A nanobody against dephospho-CoA kinase

The nanobody covers a surface of dephospho-CoA kinase assembled from distant parts of the chain. An alanine-rich helix near the N terminus lies beside a strand with accessible backbone groups, and the site continues across a charged helix to a C-terminal stretch rich in tryptophan and proline. All structures and binding effects described here are computed predictions, not experimental measurements.

Target sequence: MDVALTEWQPHWATDFAALAERITNAAGARIVRVDHIGSTSVPGMAAKDVIDVQVIVRNLPDPELADGLLAAGFTRSPGAHELRDHVPESWRGDPGAWDKAVFRPPAGTRPGNVHVRVAGRPNERYALLFRDFLTDDRGACASWALFKRRLALAAPDLPTYGQIKDPASDILMAAAERWATATGWQPPDPLPA

Starting nanobody: QVQLQESGGGLVQAGGSLRLSCAASGRTFLIITMGWFRQAPGKEREFVTAIDRNGDYTNYADSVKGRFTISRDNAKNTAYLQMNSLKPEDTAVYYCAGSRNHGAYLERLYDYWGQGTQVTVSS

Backbone model:
């Protein structure tokens, strides 16, 4: 199995902005924040040509958000991984803190994953810290990109690729948490009044 | 934790030029895209231009293309807006803004905002 990785493309930023605009038009009253996340959000990072978007809400489930996105042609992803993020092995709290909802843009349009997460929860932080750490630490970015390329060649299928990448991400994120402490990094303020 | 301060506003005759500056302080490594918005009296705030940290992305509203130029000096944590061939309709309060996202042109994508600086273009 060959995962198609592309060198980072500047147009991914404008693709994100366009997708964010569609999401905002569809359900903006329910949305606290929209973030570009994942590998396409990190300049210089090789990535699949799929835009990952984080949509922050106050609570889940949010039926009005879901209705708005569905009315705009987005589809709900039904799989188990679409209801909860990978929970790091070190997590000692409620696994429900990692709950999410996932939507996809209409078929035939720019591919993307819309991850809906609750403000202040650890999966919001995890996604933002991943992006910001790898944007800042160019060596970590290069090493992570190389790891993904070699894993894609070695793994027999996408489930295996994902299963191996999950704990590797936790190792990376231990370094990212130390970087956050050293630099004073914090996620965006949860909500303006 | 990020603060933005605009400067360089003022009164100028139509056809003239001004250069606005936006100095960022605090945890400036968080600012990926720096942008300018403006709000004329009685109107909603509108996007003017933006530039990302690496210069891979610049965007201009149609109304300012060819007349305005954005630039960024990361060593000084400062963005600049060179405004040439100014028109009375450019009169507005100009806001500097910072986003943690690349390629941001939507107001909603901007996390940090300055207080604004007045630009007035007389006929």
């Amino acid at each position: 199995m060959d995962v198609a990785l592309t060198e980072w493309q500047p147009h991914w930023a404008t693709d994100f902005a366009a997708l964010a605009e569609r999401i905002t038009n569809a359900a903006g009253a329910r949305i606290v924040r929209v973030d570009h996340i994942g590998s396409t959000s990190v300049p210089g990072m090789a990535a699949k040509d799929v835009i990952d978007v984080q949509v922050i809400v106050r609570n889940l489930p949010d039926p009005e958000l879901a209705d708005g996105l569905l009315a705009a042609g987005f589809t709900r992803s039904p799989g188990a991984h679409e209801l909860r993020d990978h929970v790091p092995e070190s997590w000692r709290g409620d696994p429900g803190a990692w709950d999410k909802a996932v939507f996809r843009p209409p078929a035939g349009t720019r591919p993307g994953n819309v991850h809906v997460r609750v403000a202040g929860r650890p999966n919001e932080r995890y996604a933002l810290l991943f992006r910001d750490f790898l944007t800042d630490d160019r060596g970590a970015c290069a090493s992570w990109a190389l790891f993904k390329r070699r894993l894609a060649l070695a793994a027999p299928d996408l489930p295996t690729y994902g299963q191996i990448k999950d704990p590797a991400s936790d190792i990376l994120m231990a370094a990212a948490e130390r970087w956050a402490t050293a630099t004073g990094w914090q996620p965006p303020d949860p909500l303006p009044a | 934790q990020v603060q933005l301060q605009e400067s360089g506003g003022g009164l100028v005759q139509a056809g003239g030029s001004l250069r606005l500056s936006c100095a960022a302080s605090g945890r400036t490594f968080l600012i990926i895209t720096m942008g300018w918005f403006r709000q004329a009296p009685g109107k909603e705030r509108e996007f003017v231009t933006a530039i990302d940290r690496n210069g891979d992305y610049t965007n201009y509203a149609d109304s300012v293309k060819g007349r305005f130029t954005i630039s960024r000096d990361n060593a000084k944590n400062t963005a600049y807006l060179q405004m040439n061939s100014l028109k009375p309709e450019d009169t507005a309060v100009y806001y500097c803004a910072g986003s943690r996202n690349h390629g941001a042109y939507l107001e909603r994508l901007y996390d940090y905002w300055g207080q604004g600086t007045q630009v007035t273009v007389s006929s």

Numbering is sequential along each chain, with no antibody scheme. At the outset, CDR3 makes most of the contacts, along the target's early helix and strand, while CDR1 lies against the C-terminal stretch. Each variant is made from the incumbent, the best design so far, and compared with it.

The first variant combines R27→S in CDR1 with H102→K in CDR3, and its predicted affinity is much lower. In the incumbent, R27 hydrogen-bonds to the backbone of target G184, and H102 rests against target P43. Serine may be too short for the first job and lysine too flexible for the second, but the model cannot place this variant reliably, so both explanations are guesses.

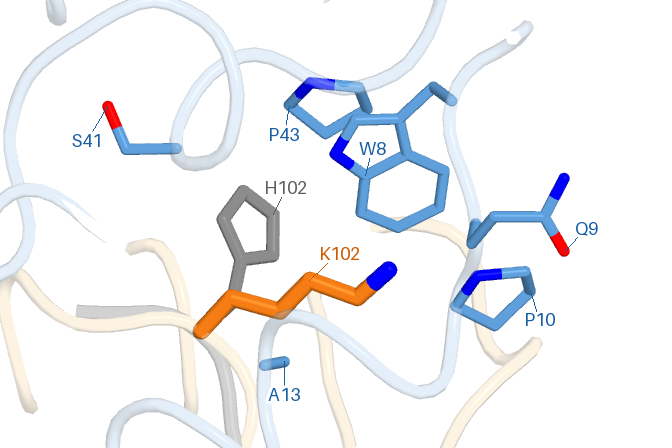
H102→K is overlaid on the earlier pose near target P10, A13 and P43, with the old side chain gray, the new one orange and target residues blue. The close-ups each come from a single predicted structure, whose polar contacts are dashed; the discussion ignores those that don't recur across predictions.

With N101→D and Y105→R, both in CDR3, the nanobody is far less likely to bind, by the model. Its N101 sits against target F16 and hydrogen-bonds to R131 and the backbone of H36. Its Y105 covers target A17 and hydrogen-bonds to E21. Both new charges look complementary to their neighbours, yet no convincing pose emerges. Losing the amide's hydrogen-bond donor and the aromatic ring may cost more than charge pairing returns.

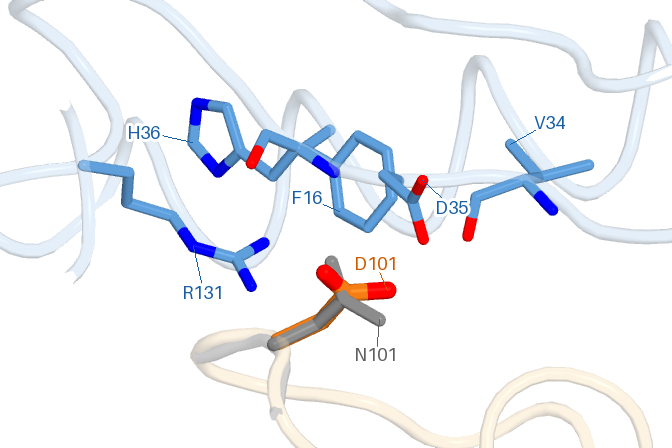
N101→D is superimposed on the earlier pose beside target F16, H36 and R131.

Pairing N54→F in CDR2 with Y105→F also lowers predicted affinity sharply. Binder position 54, previously without a steady partner, now touches target T135. F105 keeps the ring against target A17 but has no hydroxyl for E21. That missing hydrogen bond is a plausible cause, although the new CDR2 phenylalanine could carry its own cost.

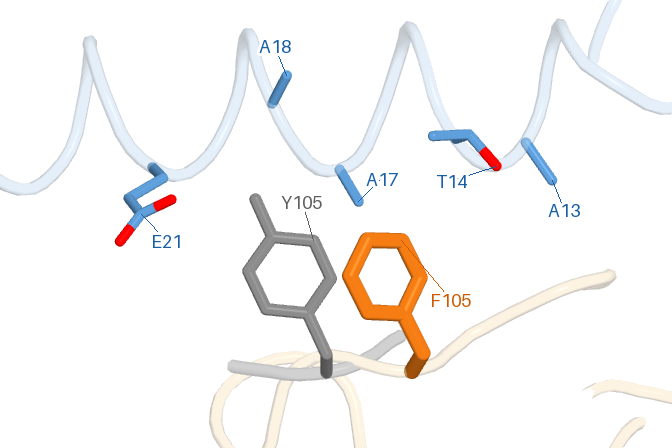
Y105→F is shown with target A17, A18 and E21.

I32→T in CDR1 and L106→T in CDR3 make binding much less likely in the model. The incumbent's I32 only grazes target T135, whereas its L106 lies against A20 and E21 on the target helix. The variant has no dependable pose, but a short, polar threonine would probably cover that helix poorly.

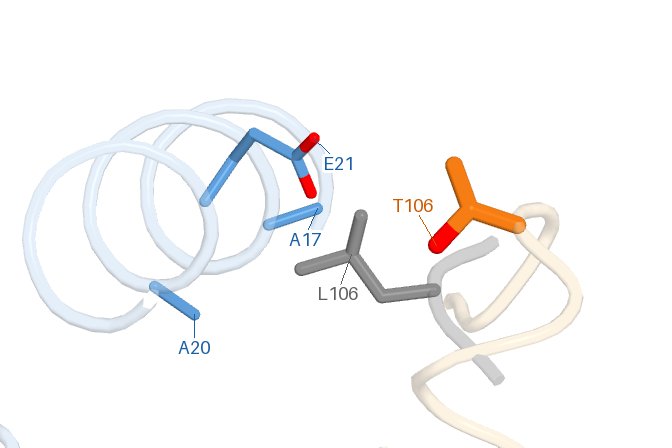
L106→T is shown against target A17, A20 and E21.

Predicted affinity is far lower for the CDR3 pair R100→K and R108→I. Binder R100, despite lying near the like charge of target R131, forms a salt bridge with D132, bonds to the backbone of Q186 and leans on P187 and P188. Binder R108 lies on target T24 and bonds to the backbone of target G28 and I31. Lysine keeps the charge without arginine's spread of donors, and isoleucine keeps neither. Either loss could matter, and the variant's placement is too uncertain to say more.

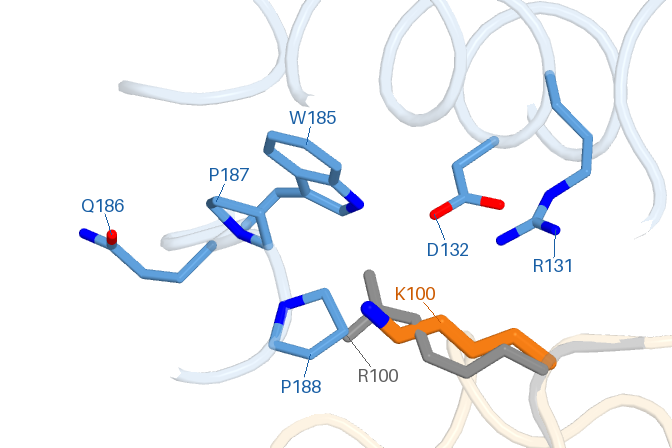
R100→K appears among target R131, D132, Q186 and P188.

F29→Y in CDR1 together with R108→G gives lower predicted affinity. Binder F29 nestles against target W179, T183 and W185. The tyrosine keeps W185 but leaves the other two, bonding instead to the backbone of target G184 and Q186, while G108 in the binder holds no lasting contact. The pose shifts, with binder R27 gaining a salt bridge to target D189 and binder R100 losing its bond to Q186. The new polar contacts apparently do not repay the losses.

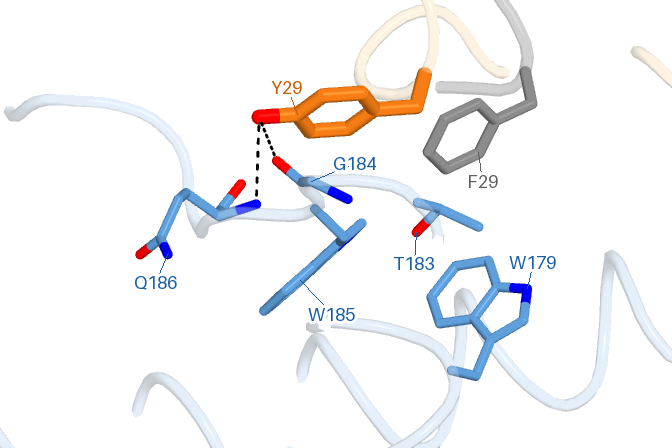
F29→Y is shown with target W179, G184, W185 and Q186.

The variant carrying L106→R and R108→Y is far less likely to bind, by the model. It puts a long, charged side chain where leucine covered target A20 and E21, and removes the arginine that reached the target backbone. Nearby E21 might seem to invite an arginine at binder position 106, but no reliable complex supports that idea.

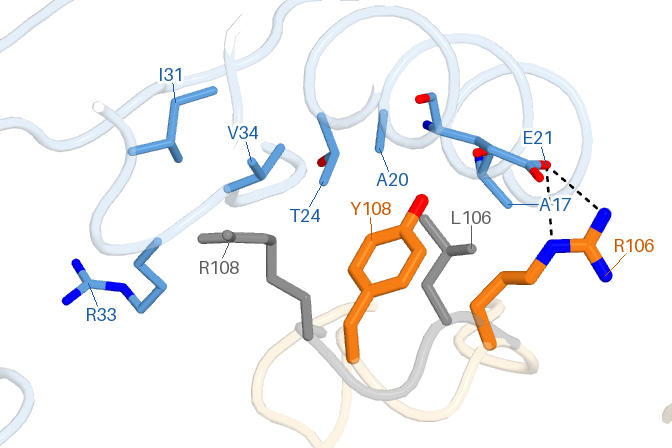
L106→R and R108→Y are drawn with target A20, E21, T24 and I31.

For L30→N in CDR1 with R108→Q, predicted affinity is lower. The asparagine gives up leucine's contact with target W185, and the glutamine merely brushes target T24. Binder Y57 picks up target W8, but binder F29 and L109 lose target W185 and V34, respectively. This suggests that nonpolar packing loosens in both CDR1 and CDR3.

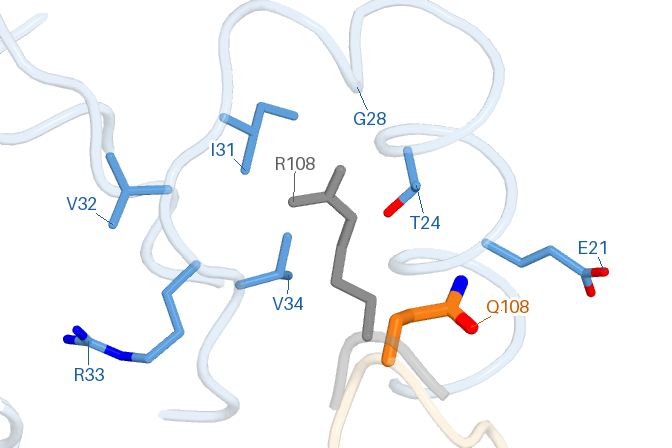
R108→Q is shown near target T24, G28 and I31.

Y105→W and L106→I leave the nanobody less likely to bind in the model. The tryptophan abandons target A17 and E21 and only skims P10 and T14, while the isoleucine meets A17 in place of A20 and E21. Binder L109 also loses target A20. Both mutations are chemically conservative, so the helix seems sensitive to side-chain shape.

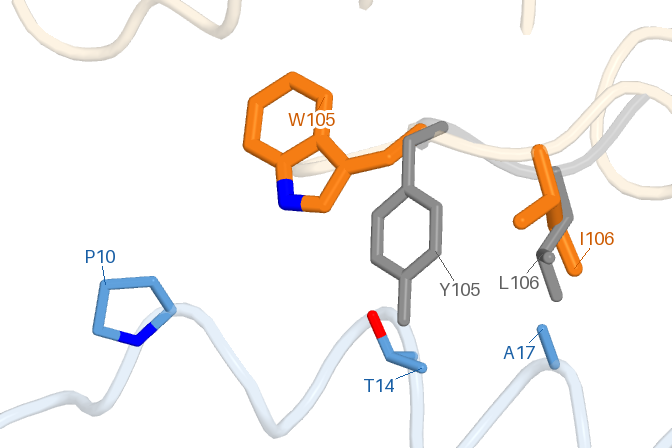
Y105→W and L106→I are shown with target P10, T14 and A17, with the old binder overlaid on the new pose.

Combining D56→S in CDR2 with L106→V brings a large fall in predicted affinity. Binder D56 has no steady contact to lose, which directs suspicion toward valine's shorter reach to target A20 and E21. Without a trustworthy pose, however, an indirect effect on CDR2 remains possible.

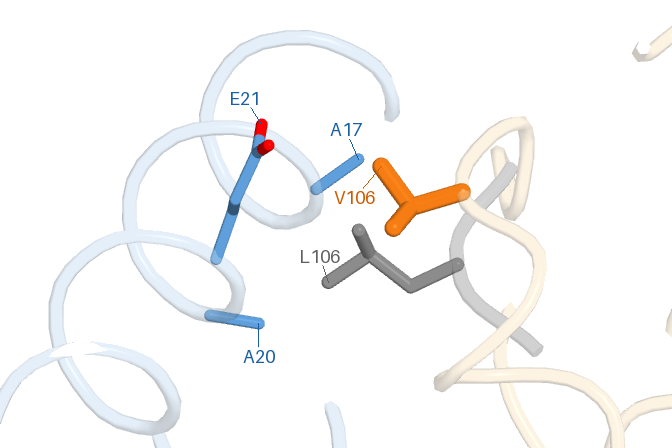
L106→V is drawn beside target A17, A20 and E21.

The model finds binding far less likely with N101→D and L109→F. In CDR3, L109 fits among target F16, A20 and V34, where a rigid ring may be too bulky. Aspartate again removes a donor beside the target strand. Neither variant containing it can be placed with confidence, but neither tests it alone.

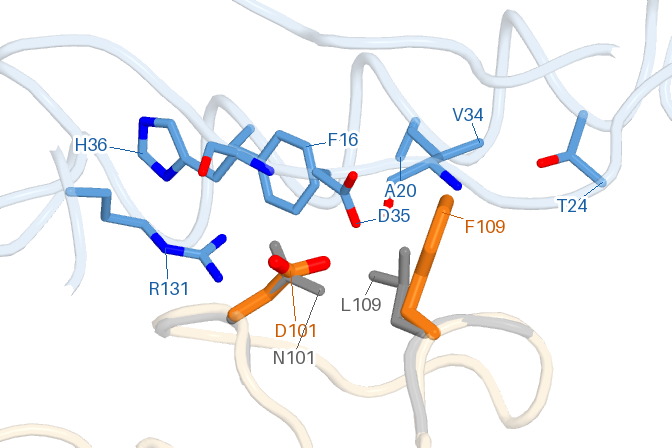
N101→D and L109→F are overlaid on the earlier pose with target F16, A20, V34, H36 and R131.

Y105→L with R108→T yields much lower predicted affinity. Leucine cannot reproduce tyrosine's hydrogen bond to target E21, and threonine is probably too short to reach the backbone of target G28 and I31. No pose is firm enough to check this, and the starting design remains the incumbent.

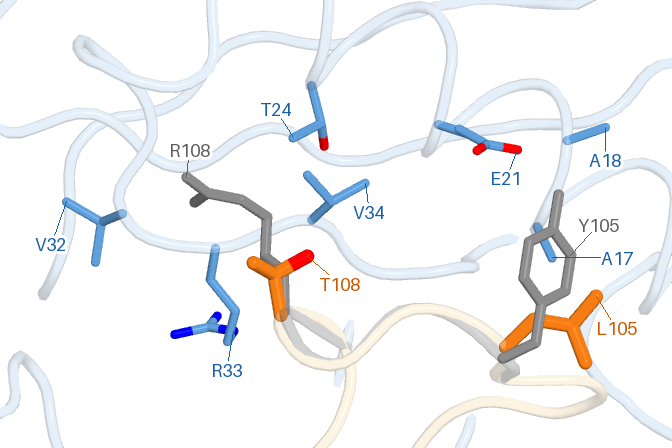
Y105→L and R108→T are superimposed on the earlier pose near target A17, E21 and T24.

With L30→R and N101→Q, predicted affinity is higher. Binder position 30 trades packing against target W185 for a salt bridge with D136. Glutamine, one methylene longer than asparagine, keeps the contacts with target F16, H36 and R131, and also touches D35 and bonds to the backbone of V34. The pose shifts so that R53 in CDR2 pairs with target D132 and rests on T135, though close to the positive R131, while binder F29 leaves target T183 and W185. A better fit to the strand and the new salt bridges could each contribute. Both mutations are carried forward in the new incumbent.

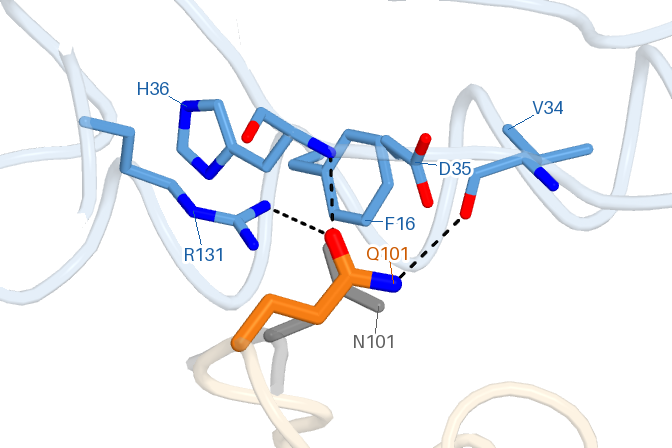
N101→Q is shown with target F16, V34, D35, H36 and R131.

Adding I31→L and T33→S in CDR1 makes the nanobody more likely to bind, by the model. Its I31 made only glancing contact with target W179 and W185, whereas L31 settles against W179. Leucine branches farther from the backbone, which may help it meet the indole ring. Binder position 33 has no steady contact before or after, but could influence the loop, so the credit cannot be divided. This variant becomes the incumbent.

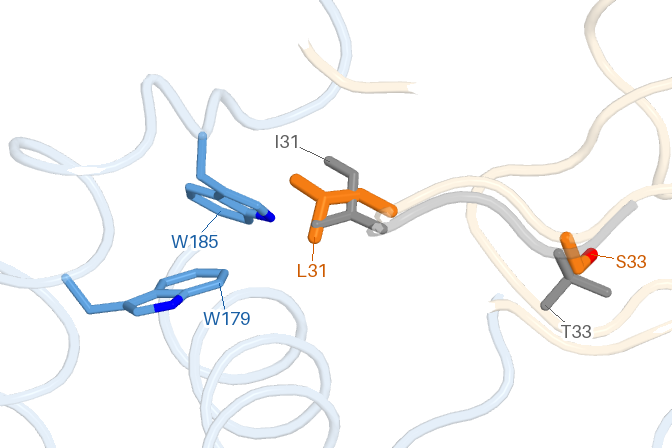
I31→L and T33→S are shown with target W179 and W185.

R27→V with R108→Y lowers predicted affinity. In this incumbent R27 no longer holds the target, nor does the valine replacing it, and R108 simply rests on target T24. Tyrosine keeps that packing and adds hydrogen bonds to T24 and the backbone of target A20. Elsewhere, binder L31 gains target D136 and binder L109 loses target A17. These contacts do not readily explain the decline.

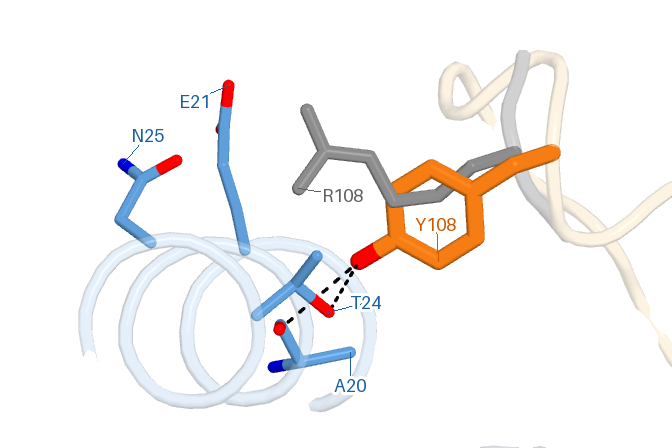
R108→Y is drawn with target A20, E21, T24 and N25.

The best design overall therefore carries L30→R, I31→L, T33→S and N101→Q. Its predicted affinity is far higher than that of the starting nanobody, and its interface is modelled with confidence.

Final nanobody: QVQLQESGGGLVQAGGSLRLSCAASGRTFRLISMGWFRQAPGKEREFVTAIDRNGDYTNYADSVKGRFTISRDNAKNTAYLQMNSLKPEDTAVYYCAGSRQHGAYLERLYDYWGQGTQVTVSS

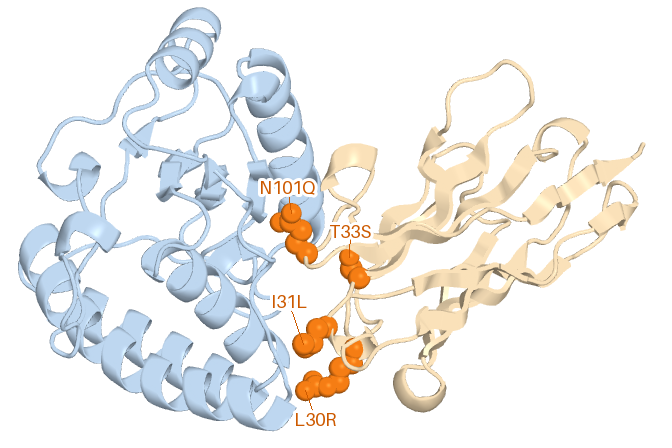
The whole final complex is shown with the target pale blue, the binder pale orange and the side chains that differ from the start as orange spheres.

Against this target, the predictions favor a CDR3 that fits both the early helix and the neighbouring strand. That means a neutral amide at binder position 101, long enough to bond to the backbone of target V34 and H36. It also means a tyrosine at 105, offering its ring to target A17 and its hydroxyl to E21, and leucines at 106 and 109 to cover the helix around target F16, A17 and A20. Arginines are retained at binder positions 100, against target Q186 and P188, and 108, against target T24. Beyond CDR3, the favored design sets arginines at 30 and 53 opposite target D136 and D132, and a leucine at 31 against target W179.

The predictions argue against aspartate at binder position 101, beta-branched or charged residues at 106, a ring at 109, and the replacements tried for R100, Y105 and R108. Because every mutation came with a partner, these are patterns and not isolated effects. Added hydrogen bonds alone are a poor guide here, since variants that gain them can still have lower predicted affinity.